A phenylalanine on one strand of ribosomal protein bL27 from Salinispora tropica, with a leucine two positions along, marked the site where this nanobody was modelled.

Target: MAHKKGASSSRNGRDSAAQRLGVKRFGGQLVSAGEIIIRQRGTKFHPGDLVGRGGDDTLFALAAGSVQFGTKRGRKTVSIVPQQ

Starting nanobody: EVQLLESGGGEVQPGGSLRLSCAASGFTVRRASMSWYRQAPGKQREWVSTITKGGTTYYAESVKGRFTISRDNAKNTLYLQMSSLRAEDTAVYYCAKIGGDGDDDPPYGPPKVYWGQGTLVTVKP

Folding the sequences together gives this model.
Amino acid sequence: MAHKKGASSSRNGRDSAAQRLGVKRFGGQLVSAGEIIIRQRGTKFHPGDLVGRGGDDTLFALAAGSVQFGTKRGRKTVSIVPQQ
Amino acid sequence: EVQLLESGGGEVQPGGSLRLSCAASGFTVRRASMSWYRQAPGKQREWVSTITKGGTTYYAESVKGRFTISRDNAKNTLYLQMSSLRAEDTAVYYCAKIGGDGDDDPPYGPPKVYWGQGTLVTVKP
Repeated sequence: MAHKKGASSSRNGRDSAAQRLGVKRFGGQLVSAGEIIIRQRGTKFHPGDLVGRGGDDTLFALAAGSVQFGTKRGRKTVSIVPQQ
Repeated sequence: EVQLLESGGGEVQPGGSLRLSCAASGFTVRRASMSWYRQAPGKQREWVSTITKGGTTYYAESVKGRFTISRDNAKNTLYLQMSSLRAEDTAVYYCAKIGGDGDDDPPYGPPKVYWGQGTLVTVKP
């Protein structure tokens, strides 16, 4: 890696299509309905309660609440725990 | 164009029942996650119920056992059957579609939430 400067230029250049995948929210984080939690190809994470799965396997919140990561039958899951 | 039109609101006595309808156009209800929300005067809009495209239903604790979300895919319509109504159920009820334009694929950036105009439910004291 032949970087002359620290990180600012490489950070600014990471908005390409190759950067769109990944976990976008952490456990315990509050989200609103419709927020993307995970962008993925295939189901590395499975939808739990109040989490929708788009046609491209993106997981998004169906209600406002906190993100909860878990495991069910050996599969990683993500759910929304509604506020209240 | 996504359009949502609620109907079926009205005045009802405590313990009574109403069925709300949400006629959808511009997308297929079966292919979408659909929700009901409500907003009482002076309060924030609150989540009531969701039905996923796979048919799984979820309810807020305050309505569990009293409200039933359902859909009629042939009529492209979402329903909320409300029973055992209480004064605290008085609100404008909104139908919502959650996801991307036209189908359930979210775009890059935040997914959209499409709202209907709302239908008023008043439960008399």

All structures here were predicted, and all outcomes computed from their interfaces rather than measured. Numbering is sequential along each chain, with no antibody scheme.

## Variant 1: T50L+P107D+Y108W

Binder T50 in CDR2 rested against target L50 and L62, while P107 and Y108 in CDR3 had no steady partners. Relative to the start, the set was computed to be strongly unfavorable. No reliable pose emerged, so crowding by the larger leucine was only a guess.

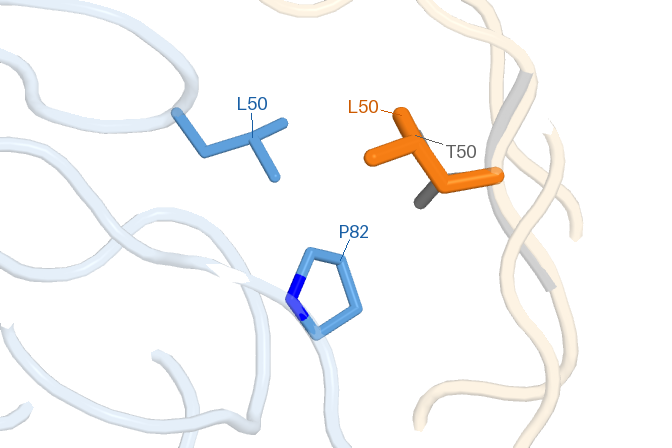
T50L near target L50 and P82 (blue), old side chain gray and new orange, with the old binder superimposed on the new pose. In every panel, a dashed line is a polar contact in that particular model; the discussion ignores those that don't recur across predictions.

## Variant 2: S33A+G100F

S33 in CDR1 touched target L62, and G100 in CDR3 made no lasting contact. This pair was computed to be favorable and became the running best. Alanine kept the L62 contact, and F100 reached target G54 and F60. Added aromatic packing and a less polar neighbour for the leucine could both have helped.

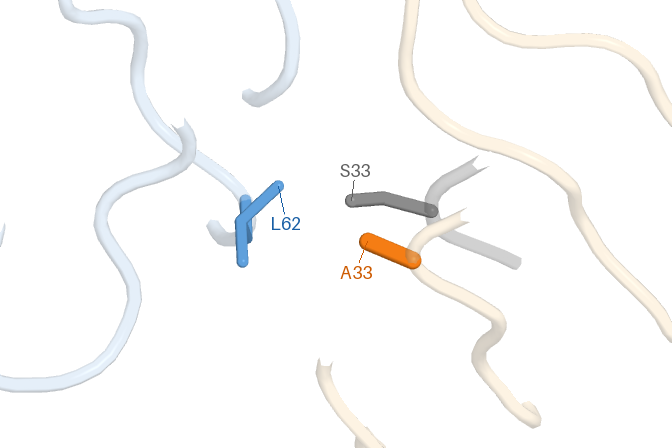
S33A beside target L62.

## Variant 3: I98T+F100N

In CDR3, I98 lay against target F60 and L62, and F100 against G54 and F60. Making both polar was computed to be unfavorable. T98 held only L62 and N100 had no steady partner. Binder D104 now met F60, probably a poor substitute for nonpolar cover.

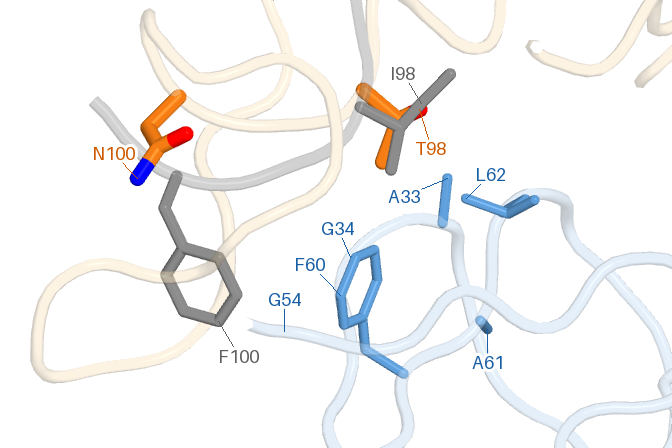
I98T+F100N with target G54, F60 and L62.

## Variant 4: F100Y+D104G

F100 contacted target G54 and F60, whereas D104, further along CDR3, had no regular contact. The changes were computed to be slightly favorable and were carried forward. Y100 stayed on F60 and G104 found no partner, so the contacts left the small gain unexplained.

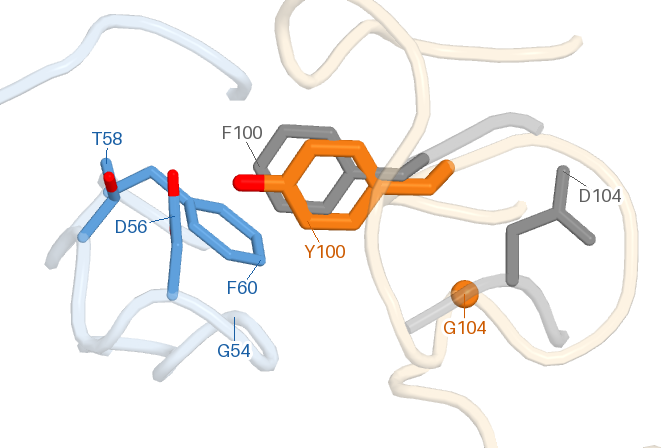
F100Y+D104G near target G54, D56, T58 and F60.

## Variant 5: A33F+Y58E+P107Y

Binder A33 touched target L62, and P107 touched D56. Y58 in CDR2 lay against target D49 and L50, hydrogen-bonding to D49. The combination was computed to be unfavorable. F33 spread over target G52, F60 and L62, and Y107 reached H3. E58 kept L50 but put a negative charge beside D49, a repulsion that may have outweighed the extra packing.

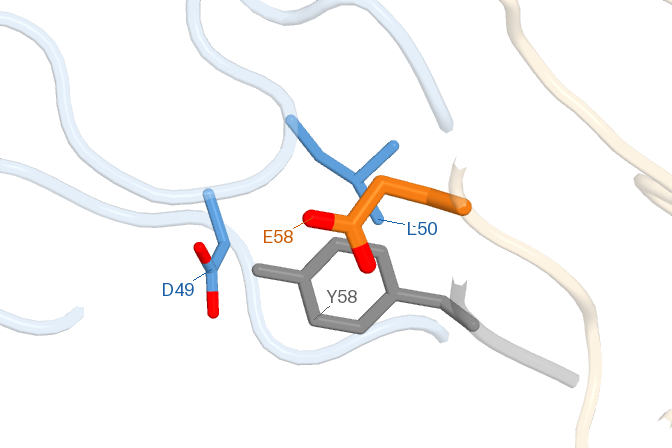
Y58E beside target D49 and L50.

## Variant 6: R30S+I98V

R30 in CDR1 had no steady contact, and I98 covered target F60 and L62. The computed effect was neutral, so the running best stood. V98 reached both residues, suggesting that isoleucine's extra carbon was dispensable.

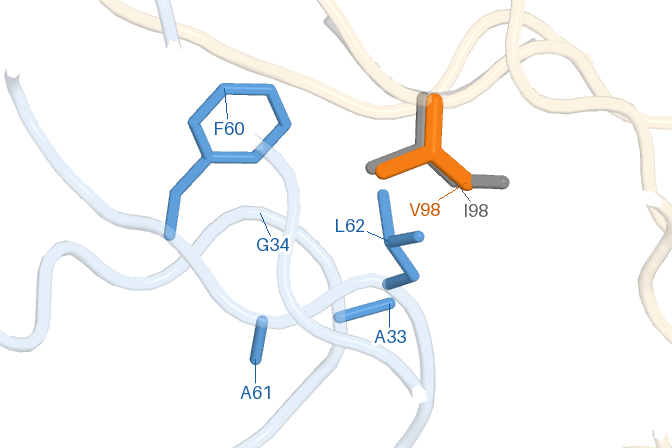
I98V against target F60 and L62.

## Variant 7: Y58R+P111M

Y58 engaged target D49 and L50, while P111 in CDR3 sat on I36 and F60. Replacing both was computed to be highly unfavorable. R58 formed a salt bridge with D49 and kept L50, and M111 touched G34 and F60. However, the pose shifted, parting framework W47 from target L50 and I98 from F60. The charge pair apparently could not make up for disturbed packing.

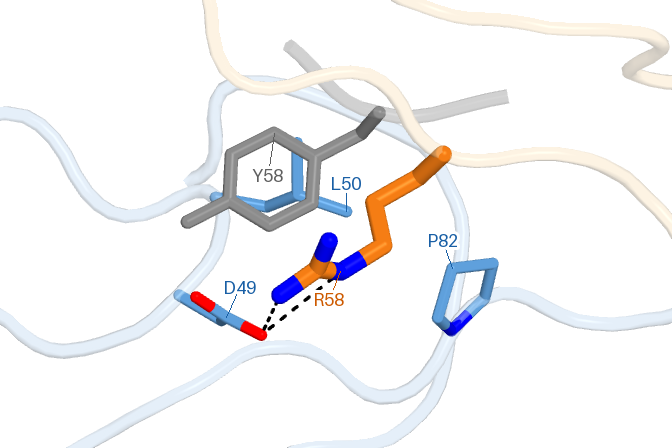
Y58R with target D49, L50 and P82.

## Variant 8: D105L+P107T

In CDR3, D105 grazed target G55 and P107 leaned on D56. The pair came out neutral in the computation and was not kept. T107 hydrogen-bonded to D56, and binder G104 made a backbone hydrogen bond with G55. Such bonds may merely have replaced bonds to water.

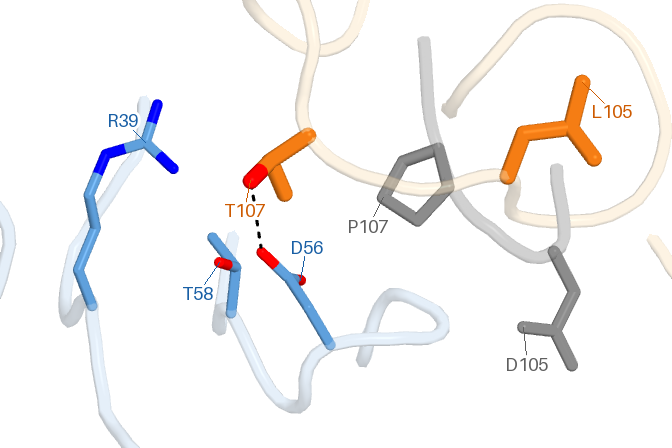
D105L+P107T near target R39, D56 and T58, with the old binder superimposed on the new pose.

## Variant 9: G104D+P107D

G104 lacked a steady partner, and P107 contacted target D56. Introducing aspartates was computed to make little difference, and neither was retained. D104 bonded backbone to backbone with target G55. D107 left D56, but binder P106 took over that contact, suggesting an adaptable loop.

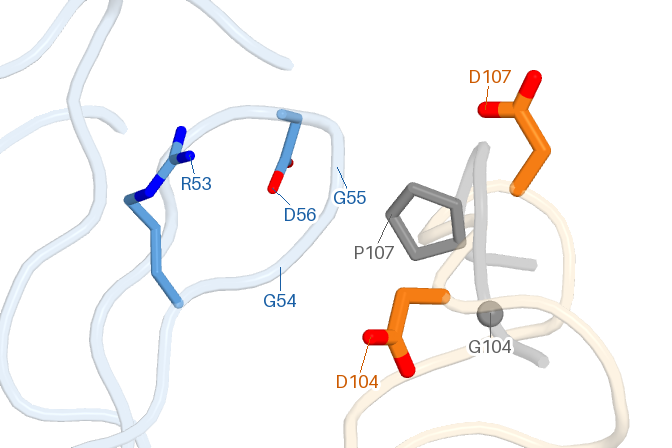
G104D+P107D beside target R53 through D56.

## Variant 10: I98V+D101P+P107G

I98 touched target F60 and L62, P107 touched D56, and D101 in CDR3 had no lasting contact. The running best stayed, as the set was computed to be neutral. Neither P101 nor G107 engaged the target, but V98 preserved the nonpolar contacts and P106 again met D56, so probably little was lost.

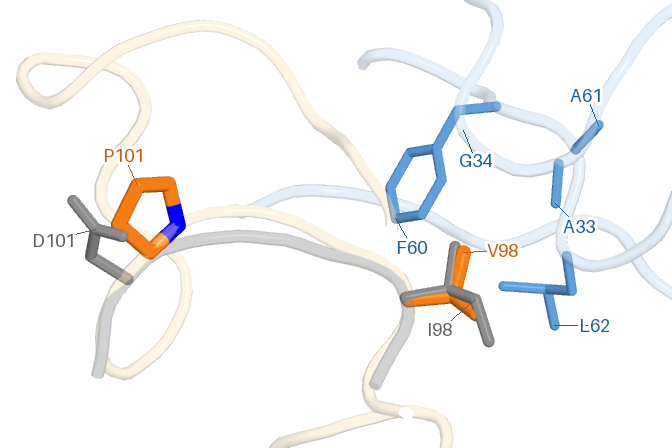
I98V+D101P with target A33, G34, F60 and L62.

## Variant 11: I98N+Y100W+D105L

I98 lay on target F60 and L62, Y100 lay on F60, and D105 brushed G55. This variant was computed to be about even with the running best and was set aside. In a shifted pose, N98 hydrogen-bonded to the L62 backbone, W100 covered target G54, T58 and F60, and L105 had no partner. The broad indole and new hydrogen bonds may have offset lost packing and the loss of Y58's bond to D49.

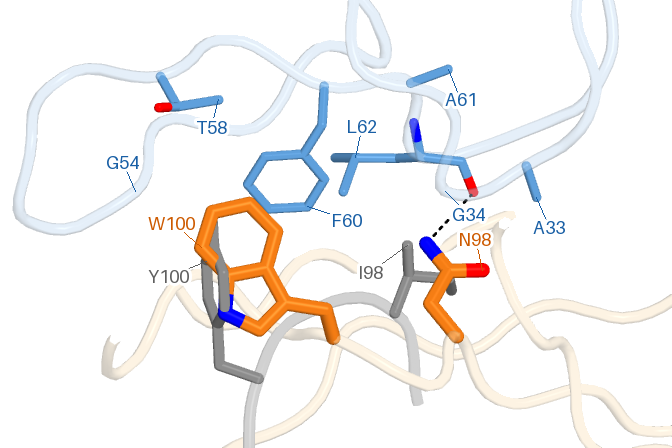
I98N+Y100W with target G54, T58, F60 and L62.

## Variant 12: K53Q+I98Y+Y100E

K53 in CDR2 only skimmed target R53. I98 and Y100 shared target F60, with I98 also on L62. Together the changes were computed to be strongly unfavorable. Q53 made no steady contact, Y98 met target A33 and L62, bonding to the latter's backbone, and E100 touched only G54. Both had left F60, a likely source of the penalty.

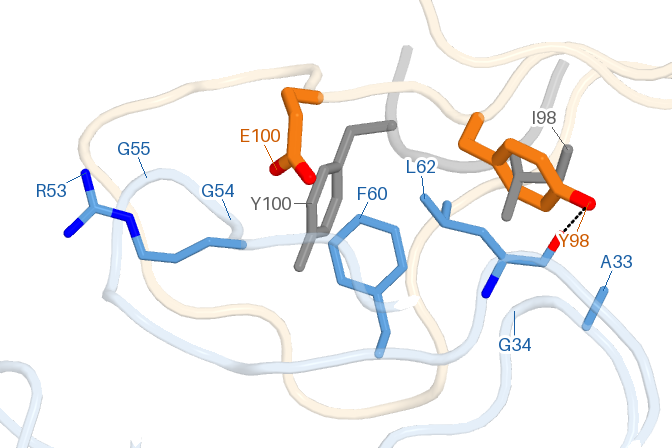
I98Y+Y100E with target A33, G54, F60 and L62.

## Variant 13: Y58N+D105H

Y58 bridged target D49 and L50, and D105 lightly touched G55. The computed outcome was unfavorable. H105 settled against G55 and nearby CDR3 residues reached target K4, but N58 retained only L50. Asparagine was presumably too short to serve both of tyrosine's partners.

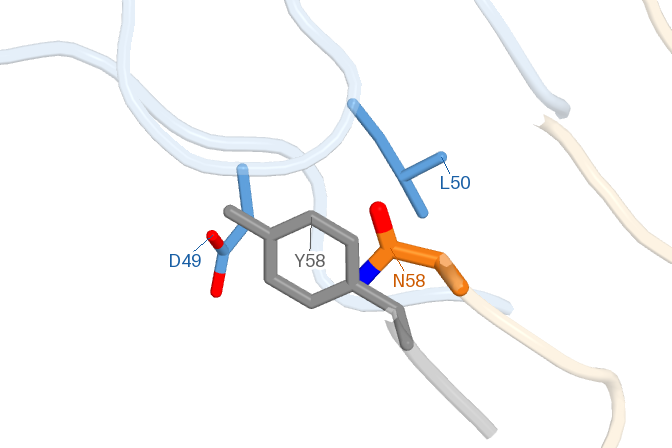
Y58N beside target D49 and L50.

## Variant 14: T56S+I98V+G102N

Neither T56 in CDR2 nor G102 in CDR3 had a regular partner, while I98 contacted target F60 and L62. Computed to be slightly favorable, this set became the running best. V98 kept both contacts, and S56 and N102 gained none. The contacts offered no explanation, and earlier sets containing I98V had been neutral.

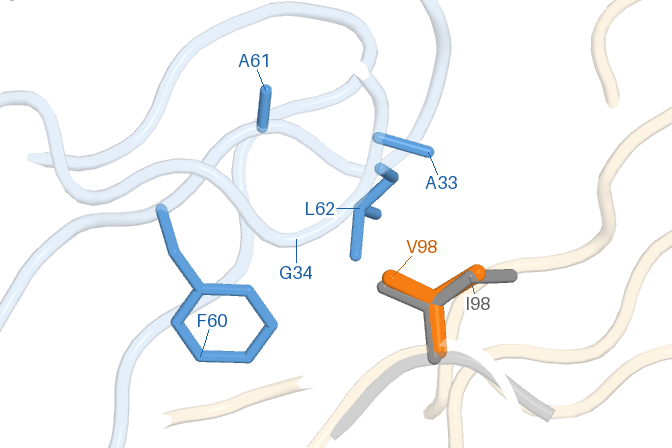
I98V among target A33, G34, F60 and L62.

## Variant 15: Y58I+Y100H

Y58 touched target L50 and hydrogen-bonded to D49, and Y100 rested on F60. Exchanging these tyrosines was computed to be very unfavorable. I58 touched D49 and L50 without the hydrogen bond, and H100 only grazed G54 and F60. Weakening both patches probably cost more than new framework contacts with target Q84 returned.

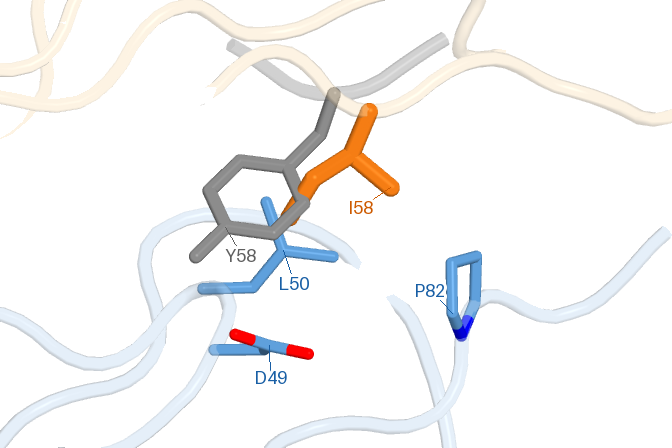
Y58I with target D49, L50 and P82.

## What the target wanted

The best design was variant 14, which carried S33A+T56S+I98V+G100Y+G102N+D104G. It was computed to be far more favorable than the start, with a confidently predicted interface.

Final nanobody: EVQLLESGGGEVQPGGSLRLSCAASGFTVRRAAMSWYRQAPGKQREWVSTITKGGSTYYAESVKGRFTISRDNAKNTLYLQMSSLRAEDTAVYYCAKVGYDNDGDPPYGPPKVYWGQGTLVTVKP

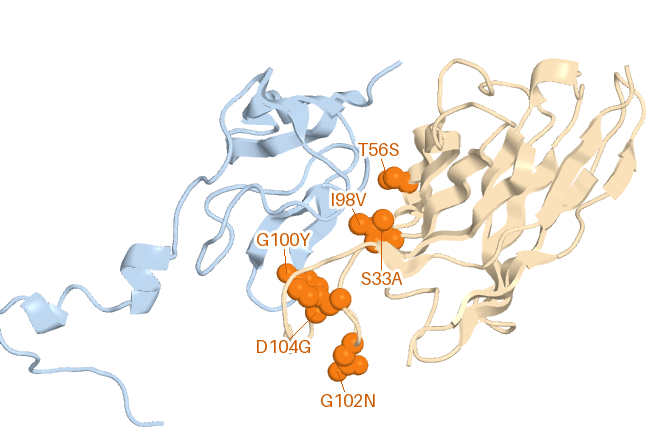
The final complex, target pale blue and binder pale orange, with side chains that differ from the start as orange spheres.

The predictions favored nonpolar cover over target F60 and L62, with a large aromatic at binder position 100 and valine or isoleucine at 98. Phenylalanine and tyrosine both suited 100, and tryptophan was tolerated alongside N98. Binder A33, T50 and P111 completed this patch, while W47 lay against target L50, A63 and P82.

They also favored tyrosine at binder position 58, which could both pack against target L50 and hydrogen-bond to D49. Every variant replacing it fared worse, although each included other changes. CDR3 positions 101, 102, 104, 105 and 107 were more permissive.

The models argued against small polar or acidic residues at 100, a negative charge facing target D49 and, more tentatively, extra bulk at binder positions 33, 50 and 111. Added polar contacts brought no predicted gain when they came with lost packing on the central patch.